Minibinder design against an ArnR1-like winged helix-turn-helix protein

The target was an archaeal protein containing an ArnR1-like winged helix-turn-helix domain, and the sequence used may cover only that domain. Its site was a mostly helical surface, with hydrophobic side chains bordered by charged and polar ones.

Target sequence: MVGRREKFQIIDDILNLLMEKGKVKITHILYGSNLSYDRLKVYIEELKENQFIEIVKEKDKTLYKITDKGLKLISETKKFKEMMDAFGI

Starting 88-residue minibinder: QEEESEFEWIAKTAYDKADEYIEKSKNKSSKVKKKIRRLRSYLKPYINDQLEFFEFIKEEGQSASILLELVKDLLKQFASAFEKILKQ

The binder met the site mainly through helices 2 and 3. Every structure described here, and every gain, loss or tie, was a computational estimate rather than a measurement.

The first candidate combined A to Q at position 64 with Q to Y at position 77. Our calculations indicated that the pair disfavored complex formation. Binder A64, in a loop, had only grazed target N50, while Q77 in helix 3 had rested against target F8 and F80. The variant could not be docked reliably, and neither mutation could be blamed individually.

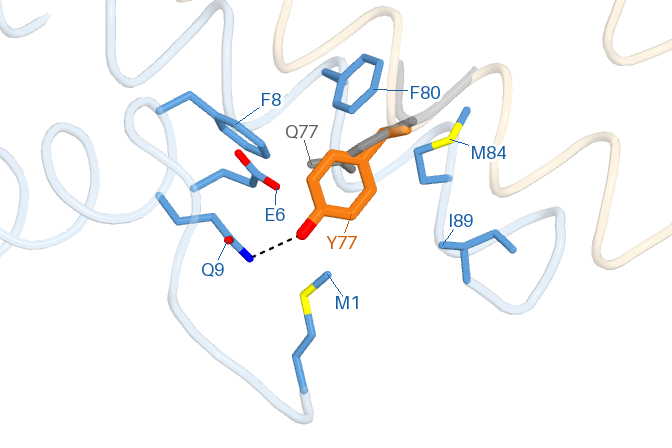
Q to Y at position 77 near target F8 and F80, with the old side chain gray, the new one orange and target residues blue. Dashes in these pictures mark polar contacts in a single prediction; the text counts only contacts that most of the models share.

K to Q at position 35 was paired with L to D at position 39, and the computed verdict was strongly detrimental. In helix 2, K35 had brushed target F87 and L39 had packed against it. No dependable pose emerged. A carboxylate is a poor partner for a phenyl ring, which made position 39 the likelier, though unproven, cause.

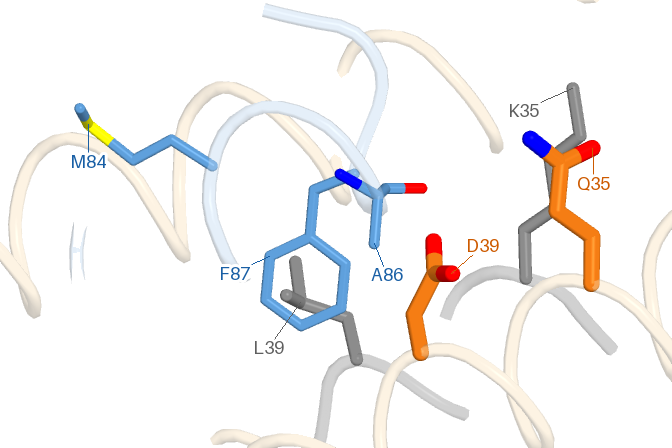
L to D at position 39 and K to Q at position 35, with target M84, A86 and F87.

The variant with D to F at position 49 behaved in the model as a severely compromised binder. This helix 2 aspartate had formed a salt bridge with target K79, despite lying near the like charge of target E76. With phenylalanine the placement became uncertain, suggesting that the salt bridge mattered more than the repulsion.

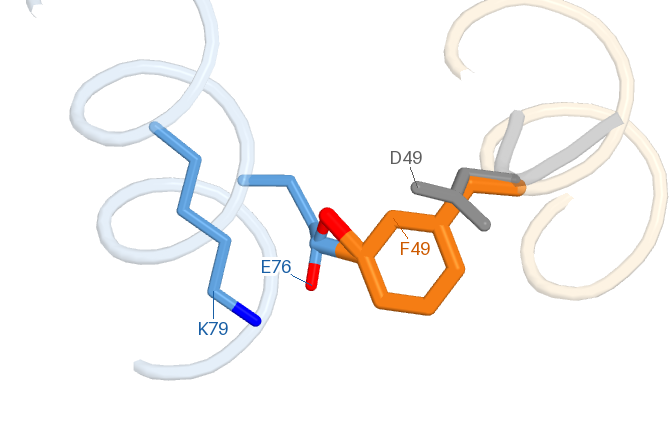
D to F at position 49, with target E76 and K79.

All told, I to L at position 66 was predicted to bind the target far more strongly. In helix 3, isoleucine had contacted target I11, E46, L47, N50 and F52. Leucine kept all but L47 and added a backbone hydrogen bond to N50. Binder F56 and I57 also reached target K69, and binder E69 formed a salt bridge with target K7, though binder D73 left target F8. Moving the side-chain branch away from the backbone probably let the helices settle better. This became the current lead.

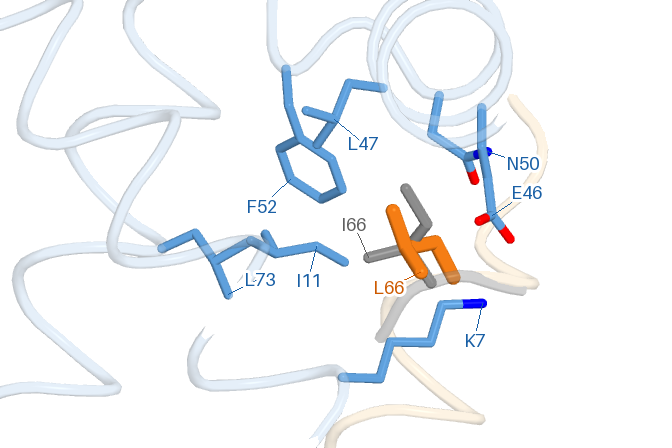
I to L at position 66, with target I11, E46, L47, N50 and F52.

Calculations indicated that F to Y at position 53 strongly disfavored complex formation. In the current lead, this helix 2 ring lay against target K72, L73 and E76. Tyrosine kept K72, touched target F52 and hydrogen bonded to the backbone of target K69, but left L73 and E76, and binder I57 lost K69. Accommodating the hydroxyl may have displaced the ring.

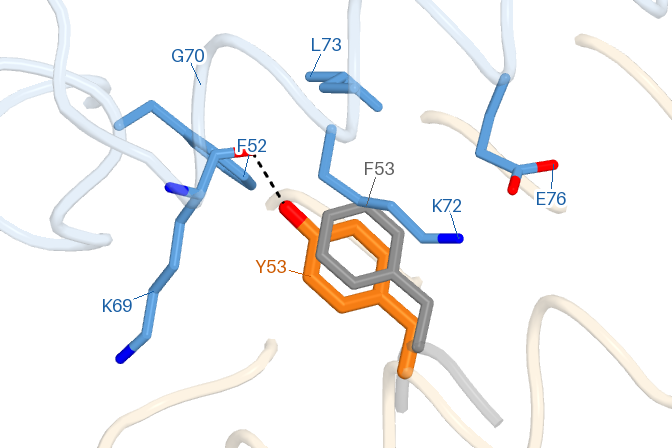
F to Y at position 53, with target F52, K69, K72, L73 and E76.

F to L at position 53 was evaluated next, and the predicted verdict was detrimental. Leucine held target K72 and L73 but traded E76 for K69. Binder E52 gained a salt bridge to target K72, while the hydrogen bonds from binder Q50 to target E76 and binder Q62 to target K69 disappeared. Hydrophobicity alone apparently could not replace the ring's shape.

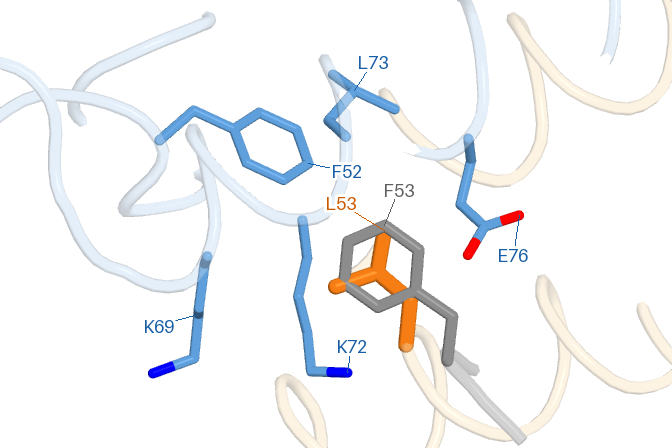
F to L at position 53, with target K69, K72, L73 and E76.

With E to I at position 60, the candidate behaved computationally as a much poorer binder. The helix 2 glutamate had formed a salt bridge with target K69, which isoleucine cannot do. The model found no trustworthy arrangement, consistent with that charge pair helping to position the binder.

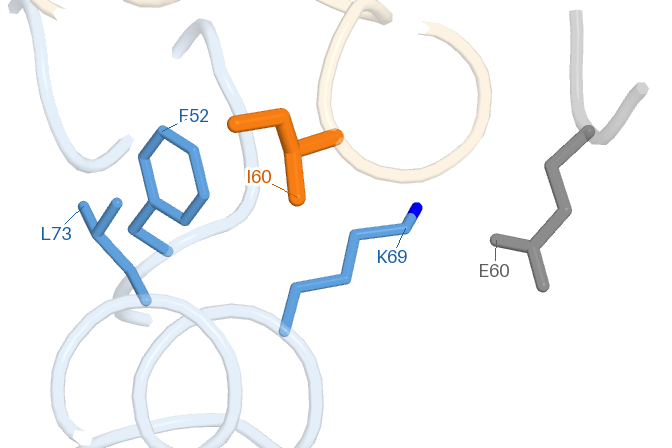
E to I at position 60, laid onto the earlier design's pose, with target F52, K69 and L73.

The candidate carrying F to D at position 53 and I to L at position 57 was expected to bind far more weakly. Binder F53 had covered target K72, L73 and E76, and I57 had leaned on target K69. No reliable complex was obtained. An acid beside target L73 and E76 was a plausible cause, but the mutations were not separated.

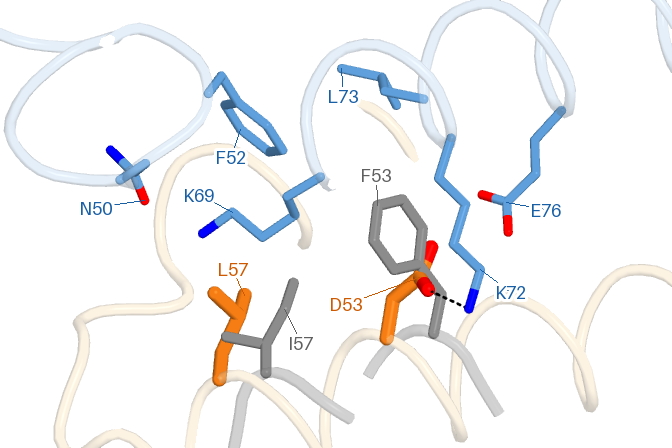
F to D at position 53 and I to L at position 57, with target K69, K72, L73 and E76.

Our calculations indicated that L to R at position 66, together with L to I at position 74, heavily disfavored complex formation. Binder L66 had sat among target I11, E46, N50 and F52, and L74, further along helix 3, against target F8 and F80. The pose became indeterminate, and either a buried charge or altered branching could have contributed.

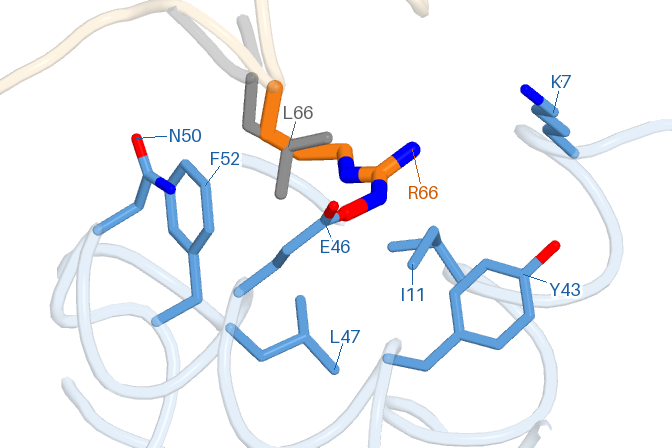
L to R at position 66, with target I11, E46, N50 and F52.

For R to Y at position 38, the modelled verdict was detrimental. Both side chains packed against target F87 from helix 2, so the aromatic ring added no new partner. Binder F78 lost target M84, but the contacts offered little further explanation.

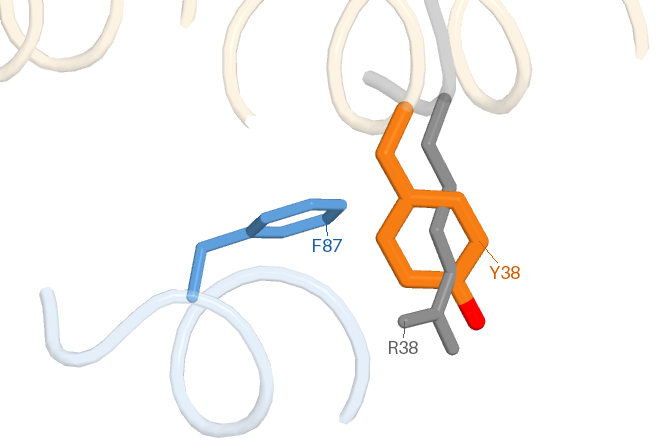
R to Y at position 38, with target F87.

The variant with D to E at position 73 and L to Q at position 74 behaved as an improved binder in the predictions. Binder D73 had hardly reached target K7, whereas the longer glutamate packed against target F8. At position 74, glutamine kept target F80 but released F8. Binder L66 and E69 also met F8, and binder K84 hydrogen bonded to the backbone of target G88, though binder L70 lost target I11. Redistributed packing around F8 may have helped, but credit could not be divided. Both mutations entered the current lead.

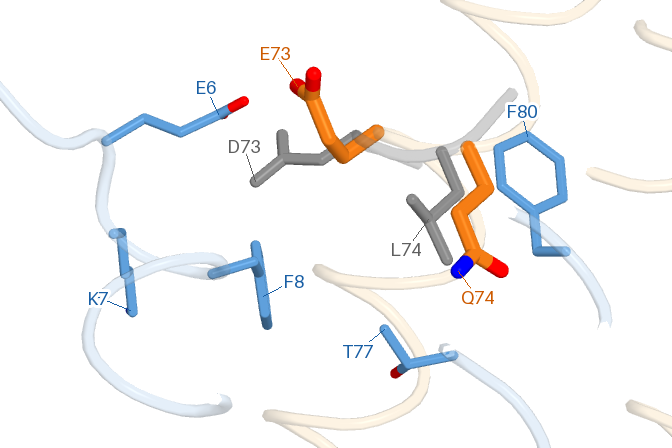
D to E at position 73 and L to Q at position 74, with target K7, F8 and F80.

L to R at position 66, made alone, was predicted to bind far more weakly. Leucine by then contacted target F8 as well as I11, E46, N50 and F52, and arginine yielded no credible pose. This mutation was thus sufficient for a large loss, probably because the largely hydrophobic pocket could not accept a long, charged side chain, even with E46 nearby.

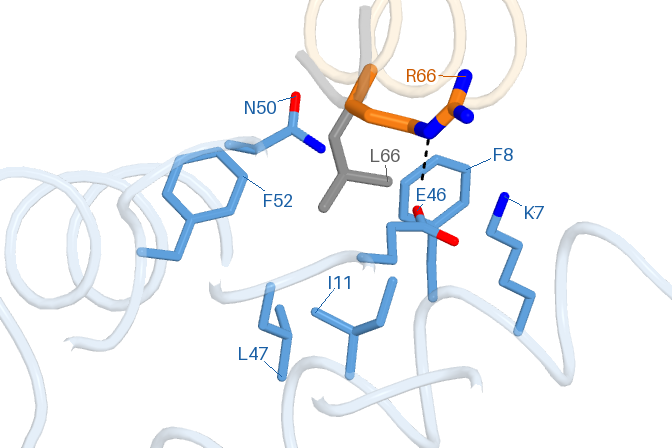
L to R at position 66, with target F8, I11, E46, N50 and F52.

Calculations indicated that Q to L at position 50, with I to V at position 57, greatly disfavored complex formation. In helix 2, leucine gave up glutamine's hydrogen bond to target E76 and scarcely touched it. Valine still contacted target K69, but the salt bridge from binder E60 to K69 was lost, as was binder K84's bond to target G88. These polar losses may explain the result, though neither mutation was isolated.

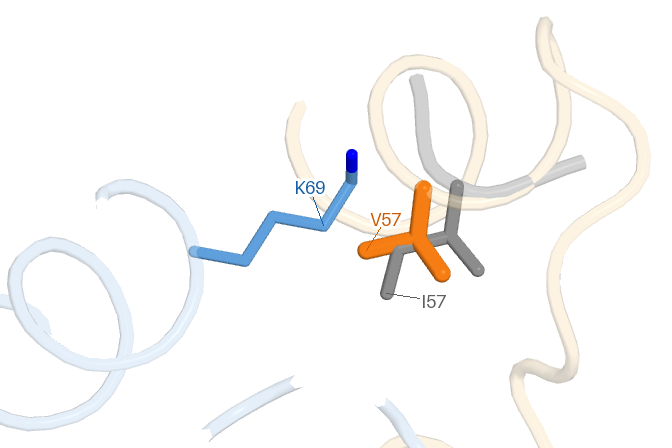
I to V at position 57, with target K69.

Y to S at position 42 received a computed verdict of beneficial. This helix 2 tyrosine had packed against target M83 and F87, and serine kept only M83. Elsewhere, binder F53 gained target F52 and binder L70 gained target K7 and I11, while binder L66 and E69 left target F8. Removing bulk possibly allowed closer seating across the rest of the site. This candidate became the current lead.

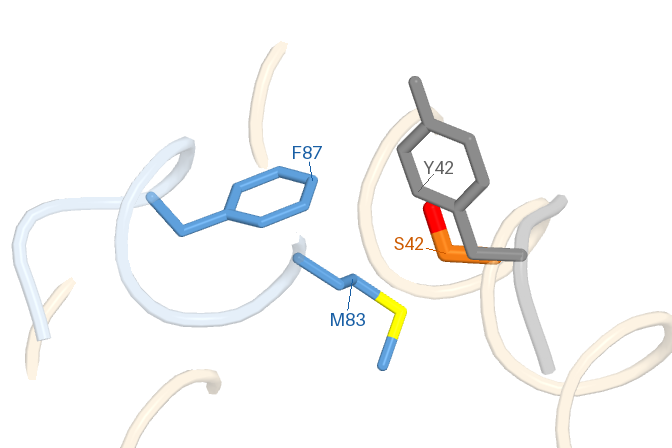
Y to S at position 42, with target M83 and F87.

In the model, the variant with S to N at position 63 behaved as a binder equivalent to the current lead. Serine in this loop had skimmed target N50, and asparagine packed against it. The extra contact apparently counted for little, and the mutation was not kept.

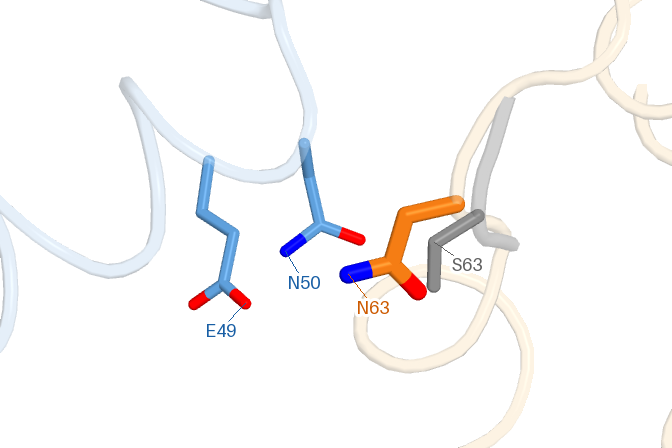
S to N at position 63, with target E49 and N50.

All told, R to Q at position 38 was expected to bind about as well as the current lead. Glutamine lay against target F87 as arginine had, suggesting that a flexible side chain sufficed there without a positive charge. Arginine was retained.

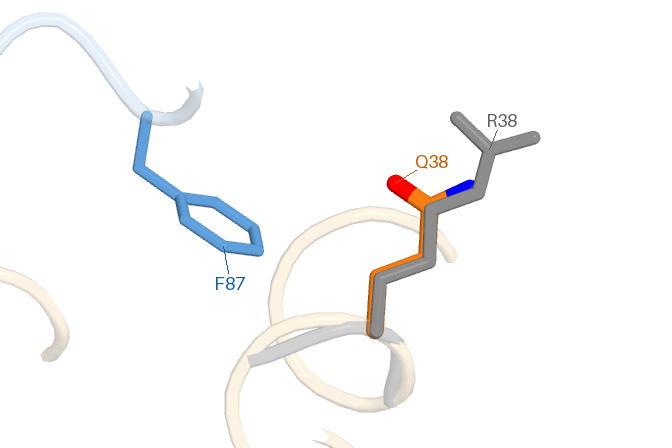
R to Q at position 38, with target F87.

Our calculations indicated that E to W at position 60 disfavored complex formation. Tryptophan made only glancing contact with target K69, in place of the salt bridge. Binder L66 and E69 regained target F8, but binder S42, F53 and L70 lost target M83, F52 and K7, respectively. As with isoleucine, losing the charge pair was the likely cost.

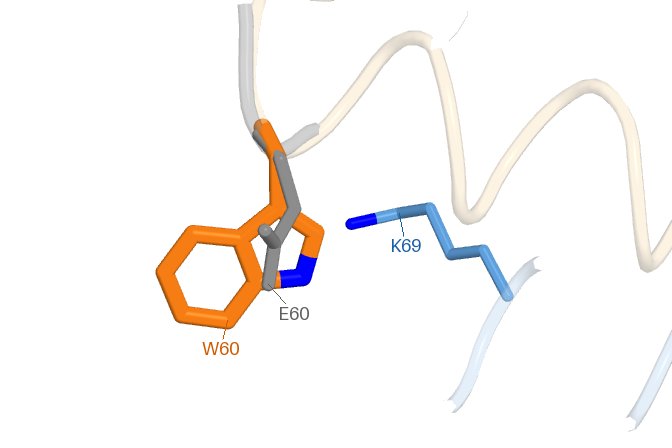
E to W at position 60, with target K69.

For Q to E at position 62 with L to I at position 70, the predicted verdict was inconsequential. The loop glutamate stayed against target Q51 and turned a hydrogen bond with target K69 into a salt bridge. In helix 3, isoleucine kept target F8 and L73 but lost K7 and I11, and binder E73 lost its hydrogen bond to the target K7 backbone. Gains and losses may have cancelled, and neither mutation was kept.

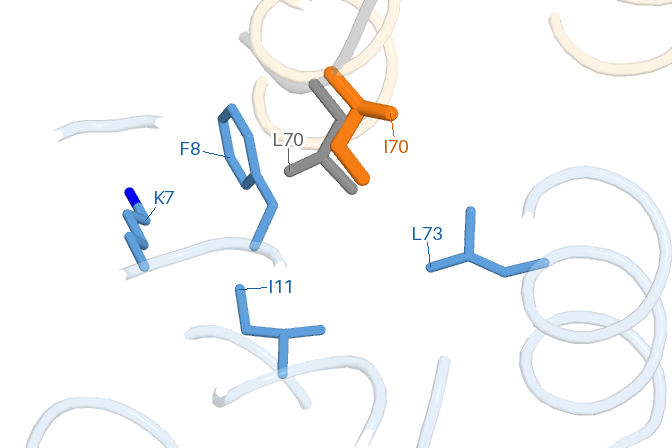
L to I at position 70, with target K7, F8, I11 and L73.

The best design overall carried I to L at position 66, D to E at position 73, L to Q at position 74 and Y to S at position 42. Its interface was modelled with confidence, and it was predicted to bind far better than the starting design.

Final sequence: QEEESEFEWIAKTAYDKADEYIEKSKNKSSKVKKKIRRLRSSLKPYINDQLEFFEFIKEEGQSASLLLELVKEQLKQFASAFEKILKQ

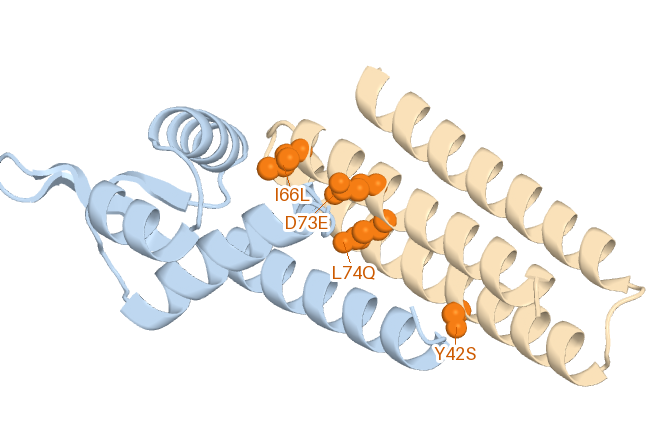
The final complex, with the target pale blue, the binder pale orange and side chains that differ from the start as orange spheres.

The predictions favored a hydrophobic center of well-fitted side chains: leucine at binder position 66 against target I11 and F52, and phenylalanine at position 53 against target F52, K72 and L73. Binder L70, L39, Y46 and F78 extended this packing over target F8, F80, M83 and F87. Around it, the predictions favored acids at binder positions 49 and 60, paired with target K79 and K69, and tentatively a hydrogen bond donor at position 50 for target E76. They also favored a small residue at position 42, and E73 with Q74, as a pair, near target F8 and F80. Glutamine was tolerated at position 38 and asparagine at position 63.

The calculations argued against arginine at position 66, tyrosine or leucine at position 53, tyrosine at position 38, and hydrophobic replacements for the acids at positions 49 and 60. Aspartate at position 39 or 53 also looked unfavorable, although each was tried only alongside another mutation.